# Fitting an antibody to a mixed surface on YdjM

How do you grip a surface that is greasy in one spot and charged in the next? This site on YdjM, an uncharacterized protein from Bacillus subtilis, mixes hydrophobic side chains, opposite charges and exposed backbone. A binder that covers it has to compensate polar groups for the water they lose.

Target sequence: MLKKVILAAFILVGSTLGAFSFSSDASAKHVNGNITWYNGVGKKGSSGKKLGHWDCATKIGFDVPRNGTKIRAYAKAKPKKVITVYKNDVGRMPNAVLDVSPKAFKALGYPLSKGKVAGHYSY

Starting antibody Fv: VH: EVQLVQSGAEVKKPGSSVKVSCKASGGSFSSSTFSWVRQAPGQGLEWMGVIIIYYGTINYAQKFQGRVTITADESTSTAYMELSSLRSEDTAVYYCARGKVNPYKTESWGQGTLVTVSS VL: NFMLTQPHSVSESPGKTVTISCTRSSGSNFKNLAQWYQQRPGSAPTTVIYEASKRPSGVPDRFSGSIDSSSNSASLTISGLKTEDEADYYCQSLDSSIDVDVFGGGTKLTVL

Predicted starting complex, target first:
């Protein structure tokens, strides 16, 4: 039977209700758009953090989650190659929604010469 | 502390081009944006475009697309704006402005460069 | 694409307070992406407010900025007006959807 029926079947037991306290979707926000790369590693990001290989920038004026936010991203053509990056920067990115390190861009499955890829990120 | 010094005034003929320079001193050139804004006599400020040095990206106002070219030379800390196919309505003071993406802030303005297009 | 609309002119007496509005025609609110410039006659502009409400070093605290999300507007408020405040004032914001800066048409402030 459906998940809702399982929850309803356990309503009769108070402790069972606590055990079935499911969170909503794993991510509160989903963004589609291009993913690009930039040479930010070793520089101070907008959070004040020295940027590492797994830090990213989001687009100023569009989506600016809290610094340190864990972001999952993938290229739409390669959805099984999911990377985890942490928002610690922002950028003026006319043609992208997410900007990652060269190493992180390669982990999406592309050479740097690709420049940008249609992608998705969530958090 | 951050200073922007622009090239001198120019008088140009219709159909020619002008290239205005903007030399920056102080601050980090590589972390800067450089915007170009013009002001015709008695008129308001008109945005022409921006170069974002850190990202190496350039964006132009649609009005100037195809006529304006914005460049920068990091070795000399100088930004440039070239406007081609000049017309009399291009007579204006051309300003460069140095800023940041975050905060979204214009830190300093050049002194302006008068370009006169005589018809 | 959005436009920023400012009143063409405002006037007020020395010592009083003036507010200059900047209304965004469409899209999301300003999200602190507002700047204000002062331009005295014959001079280059100078930045008096950034990030909607912050003052650069050297700008007097009688200059303040704010956002009204319900009207999608930014405001520059100048209290204790001085004759030296007579200038043109421009607002600016960012259209992040196409990555262009947008200027308001400017407001001439006269201090009578």
């Amino acid at each position: 039977m459906l998940k809702k029926v399982i929850l309803a079947a356990f309503i009769l037991v108070g402790s069972t209700l606590g055990a079935f306290s499911f969170s909503s979707d794993a991510s509160a926000k989903h963004v589609n758009g291009n993913i690009t790369w930039y040479n930010g590693v070793g520089k101070k990001g907008s959070s004040g953090k020295k940027l590492g290989h797994w830090d990213c920038a989001t687009k100023i004026g569009f989506d600016v989650p809290r610094n340190g936010t864990k972001i999952r991203a993938y290229a739409k053509a390669k959805p099984k190659k999911v990377i985890t990056v942490y928002k610690n920067d922002v950028g003026r990115m006319p043609n992208a929604v997410l900007d990652v390190s060269p190493k992180a861009f390669k982990a999406l499955g592309y050479p740097l010469s690709k420049g940008k890829v249609a992608g998705h990120y969530s958090y | 502390e951050v200073q922007l010094v622009q090239s001198g005034a120019e008088v140009k003929k219709p159909g020619s081009s002008v290239k205005v320079s903007c030399k920056a001193s102080g601050g980090s050139f590589s972390s800067s944006t450089f915007s170009w804004v013009r002001q015709a006599p008695g008129q308001g400020l008109e945005w022409m475009g921006v170069i974002i040095i850190y990202y190496g990206t350039i964006n132009y106002a649609q009005k100037f697309q195809g006529r304006v070219t914005i460049t920068a030379d990091e070795s000399t800390s100088t930004a440039y704006m070239e406007l081609s196919s000049l017309r009399s309505e291009d007579t204006a003071v051309y300003y460069c402005a140095r800023g940041k993406v975050n905060p979204y802030k214009t830190e300093s303005w050049g002194q302006g460069t008068l370009v006169t297009v005589s018809s | 694409n959005f436009m920023l609309t400012q009143p063409h002119s405002v006037s007020e007496s020395p010592g009083k307070t003036v507010t200059i509005s900047c209304t965004r025609s469409s899209g999301s609110n300003f999200k602190n992406l507002a700047q204000w410039y002062q331009q005295r006659p014959g001079s280059a502009p100078t930045t008096v407010i950034y990030e909607a409400s912050k003052r650069p070093s050297g700008v007097p605290d009688r200059f303040s900025g704010s956002i009204d999300s319900s009207s999608n507007s930014a405001s520059l408020t100048i209290s204790g007006l001085k004759t030296e405040d007579e200038a043109d004032y421009y607002c600016q914001s960012l259209d992040s959807s196409i990555d262009v800066d947008v200027f308001g048409g400017g407001t001439k402030l006269t201090v009578l």

Every structure and outcome in this ranked series of variants is computed, and none is measured in the lab. Antibody residues carry H: or L: for the heavy or light chain, target residues have no prefix, and numbering is sequential along each chain. Each trial is compared with the working design, the best so far.

## Trial 1: H:Y54K

H:Tyr54, in CDR-H2, rests against the target's Tyr38. The predicted effect of H:Y54K is that binding gets neither stronger nor weaker, so tyrosine stays. Lysine also reaches Tyr38, suggesting that this contact does not require a ring.

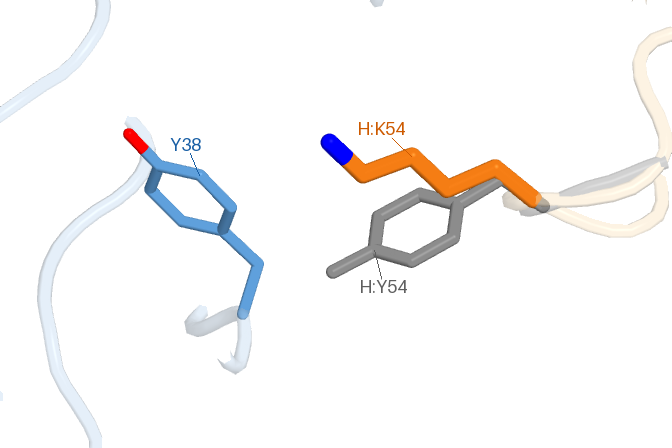
H:Y54K beside Tyr38, with the old binder laid onto the new pose, the old side chain gray, the new one orange and target residues blue. These views use one predicted model apiece and draw its polar contacts as dashes; a bond that most other predictions lack is treated as absent in the text.

## Trial 2: L:D99W

L:Asp99, in CDR-L3, forms a salt bridge with Arg92 and touches Pro94. L:D99W is expected to weaken binding greatly and is dropped. The complex cannot be modelled reliably, but trading a charge partner for a bulky neutral ring is a plausible cause.

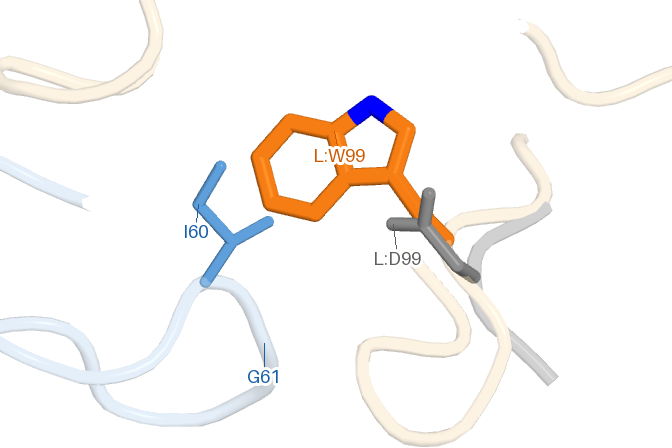
L:D99W near Ile60 and Gly61, with the old binder overlaid on the new pose.

## Trial 3: H:N102H

H:Asn102, in CDR-H3, touches Ser46 and Val90. The prediction for H:N102H is far better, and it joins the working design.

Histidine lies against Tyr38 and Gly91 and hydrogen bonds to the target's Asp99. Next door, H:Val101 gains a backbone-to-backbone hydrogen bond with Arg92. A compact polar ring probably suits this spot because it offers both a flat face and a partner for the acid.

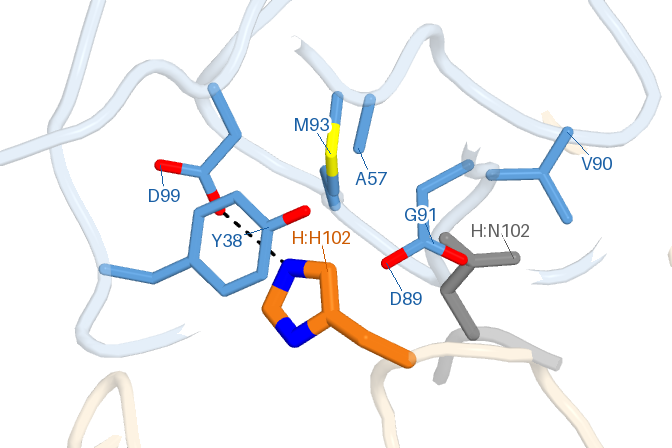
H:N102H among Tyr38, Gly91 and Asp99, with the old binder overlaid on the new pose.

## Trial 4: H:Y55F

H:Tyr55, in CDR-H2, contacts Met93 and Pro94 and hydrogen bonds to the target's Asp99. Removing its hydroxyl with H:Y55F is predicted to make binding neither stronger nor weaker, so the working design stands. Phenylalanine keeps both nonpolar contacts, and the lost bond appears to be worth little.

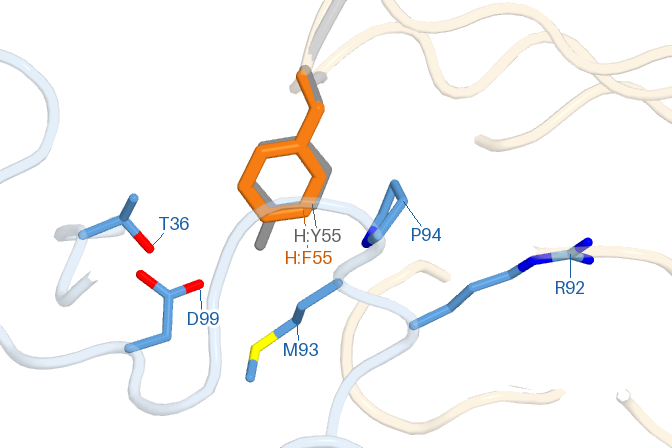
H:Y55F beside Met93, Pro94 and Asp99.

## Trial 5: H:H102R

H:His102 touches Tyr38 and Gly91 while bonding to the target's Asp99. H:H102R is expected to weaken binding and is set aside. Arginine makes a salt bridge with that aspartate and reaches more of the target, but H:Tyr54 loses Tyr38 and H:Ile52 loses Pro94. The longer side chain may fit at CDR-H2's expense.

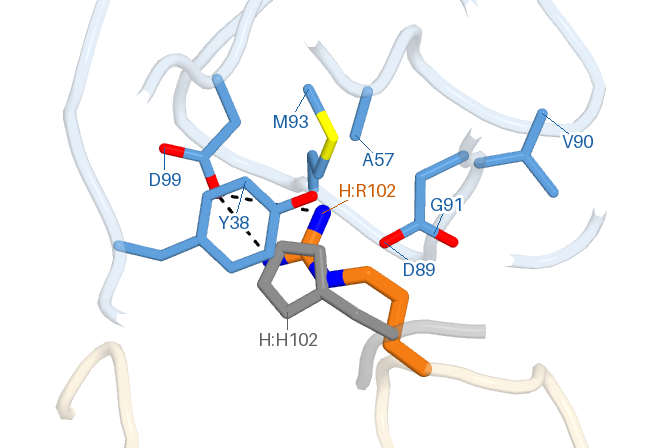
H:H102R among Tyr38, Asp89, Met93 and Asp99.

## Trial 6: H:P103G

H:Pro103, in CDR-H3, leans on Ser46. For H:P103G, the computed call is better, and the mutation is kept. Glycine makes a backbone-to-backbone hydrogen bond with Val90, in a target strand. Unlike proline, it has an amide hydrogen and bends freely, either of which could help the loop meet the strand.

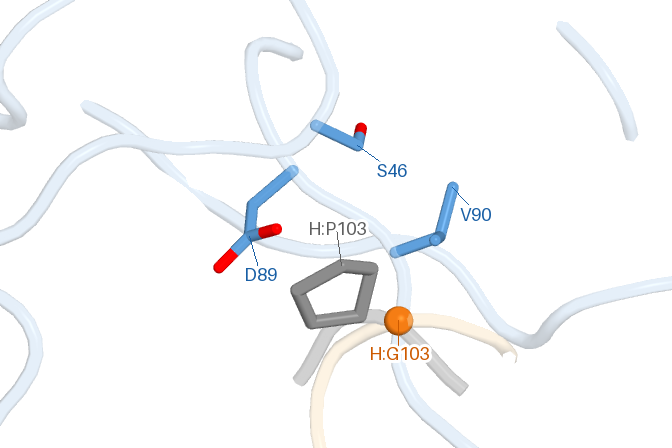
H:P103G beside Ser46, Asp89 and Val90.

## Trial 7: L:D101E

L:Asp101, in CDR-L3, also forms a salt bridge with Arg92. The predicted effect of L:D101E is that binding gets slightly weaker, so aspartate stays. The longer glutamate keeps the bridge and lies against Arg92, while L:Leu94 trades Ile60 for Arg92. That rearrangement may carry a small cost.

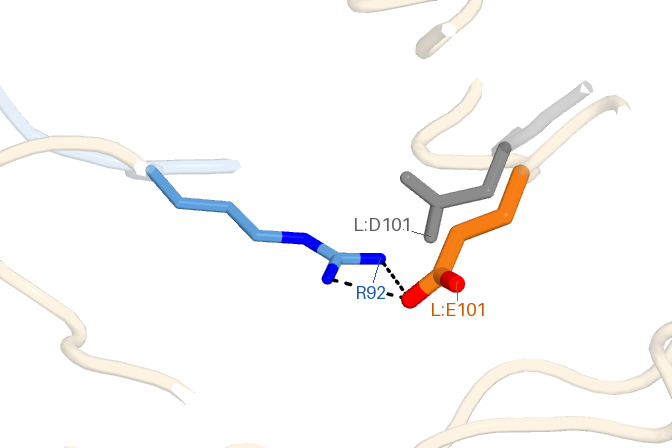
L:D101E beside Arg92.

## Trial 8: L:D99V

L:Asp99 still pairs with Arg92 and touches Pro94. L:D99V is expected to weaken binding sharply and is discarded. No dependable pose emerges. Since small valine fares as poorly as tryptophan, the missing charge is a likelier explanation than bulk alone.

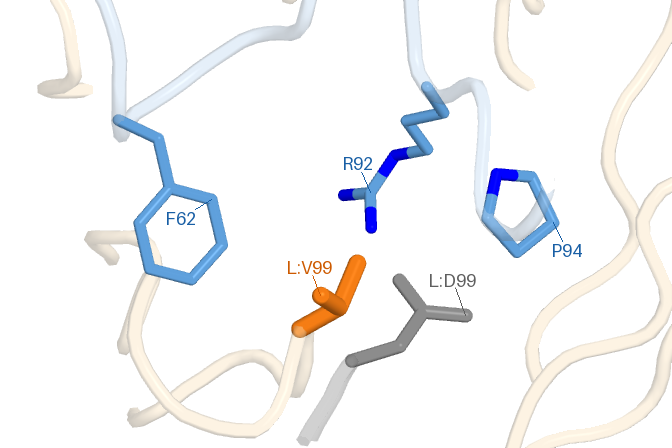
L:D99V near Phe62, Arg92 and Pro94.

## Trial 9: H:Y54R, H:T57S and L:D101E

H:Tyr54 now bonds to the Trp37 backbone as well as touching Tyr38. H:Thr57, also in CDR-H2, grazes Pro94 and Asn95, and L:Asp101 pairs with Arg92. Together, H:Y54R, H:T57S and L:D101E are predicted to be better, and all are carried forward.

Each new residue keeps its predecessor's contacts, while L:Glu101, H:Val50 and L:Leu94 close in around Arg92. A snugger fit there may help, but this trial cannot assign credit to any one mutation.

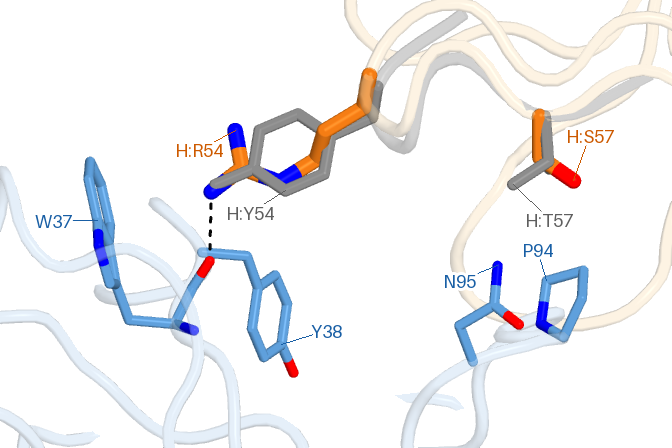
H:Y54R and H:T57S with Trp37, Tyr38, Pro94 and Asn95.

## Trial 10: H:H102I

H:His102 contacts Tyr38, Gly91 and the target's Asp99. The modelled effect of H:H102I is that binding gets much weaker, so histidine remains. Isoleucine retains only Tyr38, and its side chain cannot hydrogen bond. H:Arg54 switches from Trp37 to the aspartate, apparently without making up for histidine's shape and polarity.

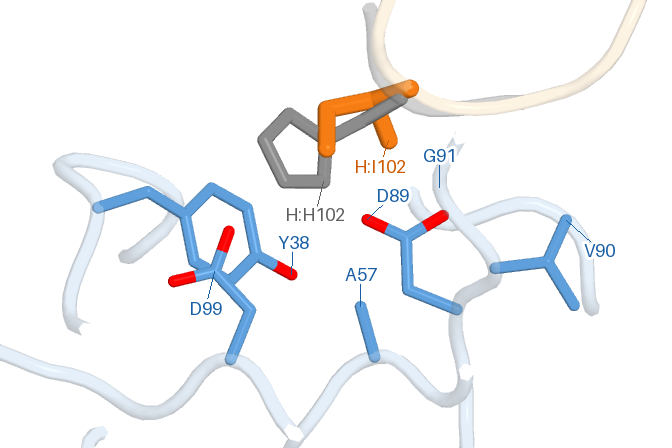
H:H102I among Tyr38, Gly91 and Asp99.

## Trial 11: H:R54Y

H:Arg54 bonds to the Trp37 backbone and lies along Tyr38. Reverting it with H:R54Y is expected to weaken binding, so arginine stays. Tyrosine makes the same contacts, though others slip, including H:His102 against Gly91. This suggests that H:Y54R contributes to the gain in trial 9, for reasons its own contacts do not reveal.

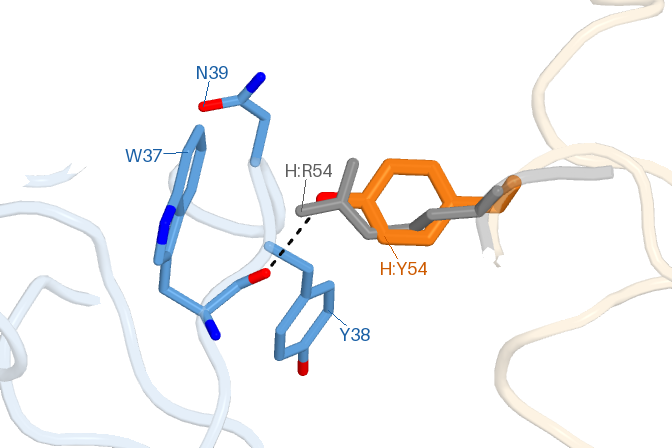
H:R54Y beside Trp37, Tyr38 and Asn39.

## Trial 12: H:Y55H, H:H102Y and L:L33H

H:Tyr55 touches Met93, H:His102 touches Tyr38 and Gly91, and both bond to the target's Asp99. L:Leu33, in CDR-L1, covers Ile60 and Gly61. For H:Y55H, H:H102Y and L:L33H together, the computed call is far worse, and none is kept.

The antibody shifts on the target. H:His55 still bonds to the aspartate, but H:Tyr102 and L:His33 only skim the surface, and H:Gly103 loses its bond with Val90. An unseated CDR-H3 may explain the drop, though no single mutation can be blamed.

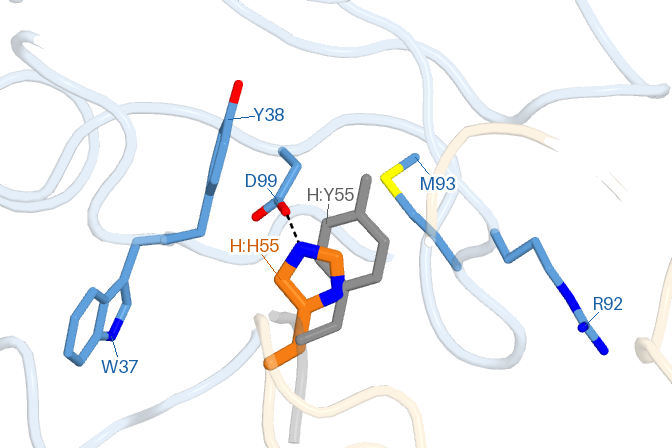
H:Y55H near Tyr38, Met93 and Asp99, with the old binder overlaid on the new pose.

## Trial 13: H:V50Y

H:Val50, in CDR-H2, sits against Arg92. H:V50Y is predicted to make binding weaker and is dropped. Tyrosine still touches Arg92, but H:Arg54 loses its Trp37 bond and H:Tyr55 leaves Met93. The ring may be too large to fit without disturbing the loop.

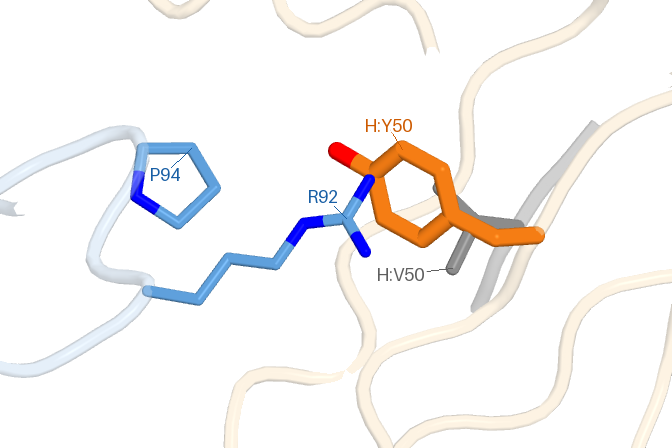
H:V50Y beside Arg92 and Pro94.

## Trial 14: H:R54I

H:Arg54 engages Tyr38 and the Trp37 backbone. H:R54I is expected to leave binding about as is, and the working design is unchanged. Isoleucine makes no consistent contact with the target, so arginine's advantage over tyrosine probably does not rest on its charge or hydrogen bond.

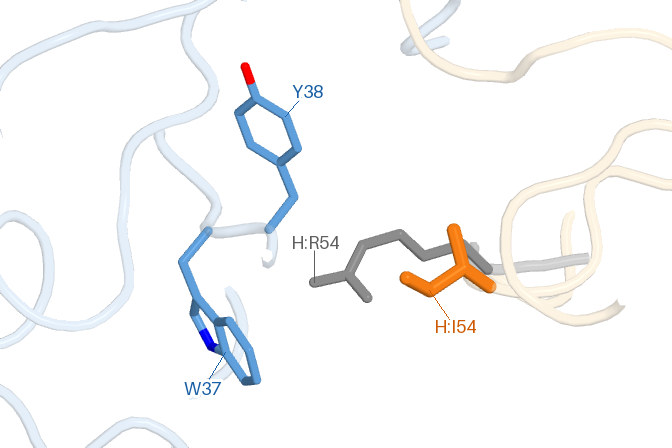
H:R54I near Trp37 and Tyr38.

## Trial 15: H:V50W

H:V50W replaces the valine beside Arg92 with the largest aromatic side chain. The prediction is worse, and valine stays. Tryptophan only brushes Arg92, while H:Tyr55 loses Met93 and the target's Asp99. As with tyrosine, crowding seems the likely cause.

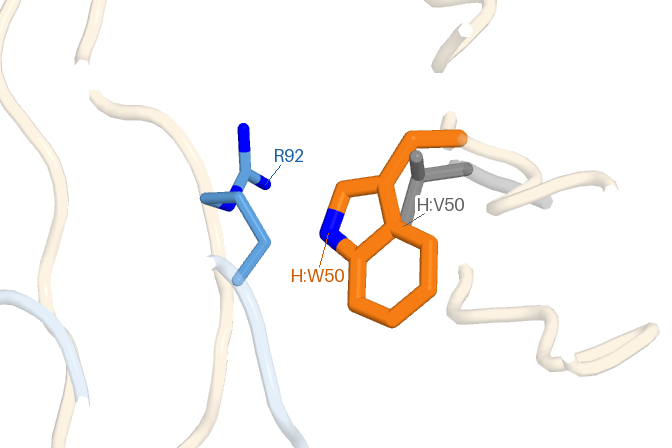
H:V50W beside Arg92.

## Trial 16: H:R54L, L:E51T and L:D99L

H:Arg54 contacts Trp37 and Tyr38, L:Glu51 in CDR-L2 grazes Ser46, and L:Asp99 pairs with Arg92 beside Pro94. With H:R54L, L:E51T and L:D99L combined, the predicted effect is that binding gets weaker, and the set is dropped.

Neither H:Leu54 nor L:Thr51 holds a lasting contact, and L:Leu99 keeps only Pro94. Losing the salt bridge fits trials 2 and 8, although its share is not isolated here.

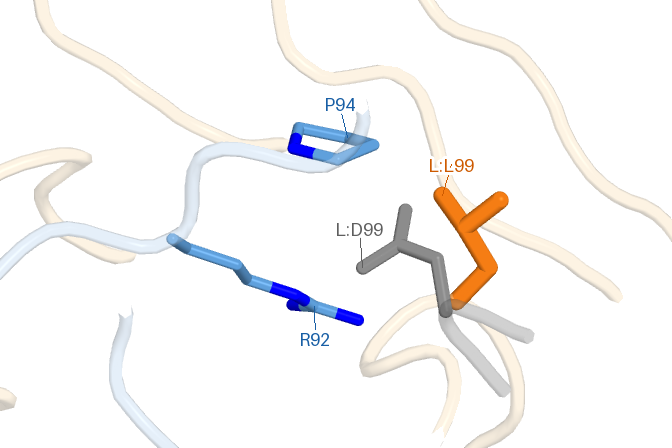
L:D99L beside Arg92 and Pro94.

## Trial 17: H:R54K

H:R54K swaps the arginine at Trp37 and Tyr38 for another long, positive side chain. It is expected to leave binding much the same, so arginine remains. Lysine reproduces both the backbone bond and the Tyr38 contact, consistent with a fairly tolerant position.

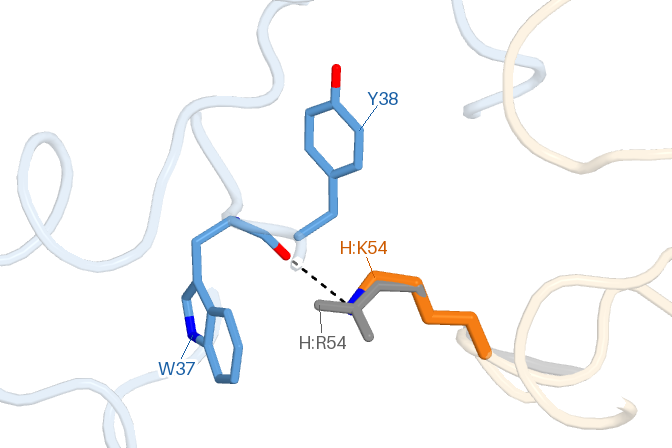
H:R54K beside Trp37 and Tyr38.

## Trial 18: H:Y55F

H:Tyr55 touches Met93 and bonds to the target's Asp99. In this background, the computed call for H:Y55F is slightly better, and it is kept.

Phenylalanine holds on to Met93, while H:Arg54 gains a salt bridge with the aspartate. Removing the hydroxyl may free that acid for arginine, which is absent from this position in trial 4.

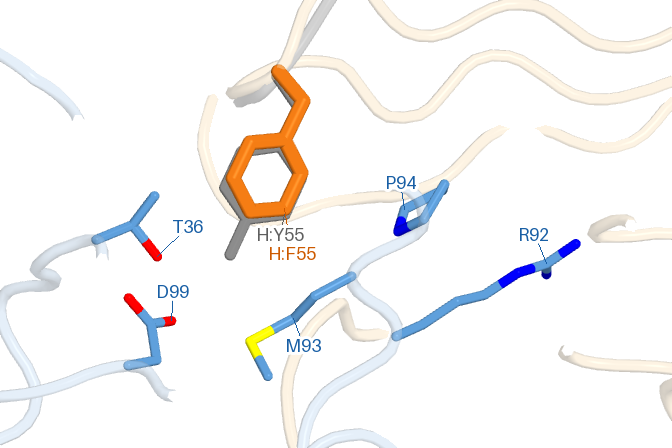
H:Y55F with Met93, Pro94 and Asp99.

## The resulting design

The overall best is the design from trial 18, predicted to bind far better than the start. It carries H:Y54R, H:Y55F, H:T57S, H:N102H, H:P103G and L:D101E.

Final sequence: VH: EVQLVQSGAEVKKPGSSVKVSCKASGGSFSSSTFSWVRQAPGQGLEWMGVIIIRFGSINYAQKFQGRVTITADESTSTAYMELSSLRSEDTAVYYCARGKVHGYKTESWGQGTLVTVSS VL: NFMLTQPHSVSESPGKTVTISCTRSSGSNFKNLAQWYQQRPGSAPTTVIYEASKRPSGVPDRFSGSIDSSSNSASLTISGLKTEDEADYYCQSLDSSIDVEVFGGGTKLTVL

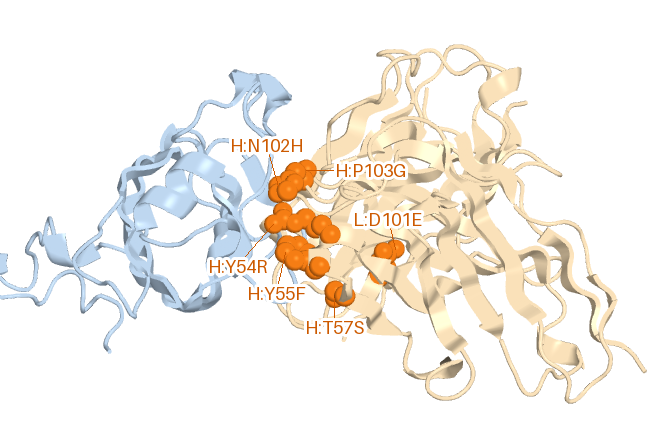
The whole final complex, with the target pale blue, the binder pale orange and side chains that differ from the start as orange spheres.

## What YdjM wants from a binder

The predictions favor acids around the target's Arg92: aspartate at L:99, and aspartate or glutamate at L:101. Every variant that removes the L:99 charge ranks lower. Nearby, H:50 does better with compact valine than with a large aromatic ring.

In CDR-H3, they favor histidine at H:102, where it meets Tyr38 and the target's Asp99, over asparagine, arginine or isoleucine. Glycine is preferred to proline at H:103, where the backbone pairs with Val90, alongside the bond from H:Val101 to Arg92.

Nonpolar contacts complete the modelled interface, with H:Tyr104, L:Leu33 and L:Leu94 around Ile60, and H:Phe55 against Met93. H:54 is more forgiving: arginine, lysine and isoleucine rank alike in the later background, where tyrosine is best avoided.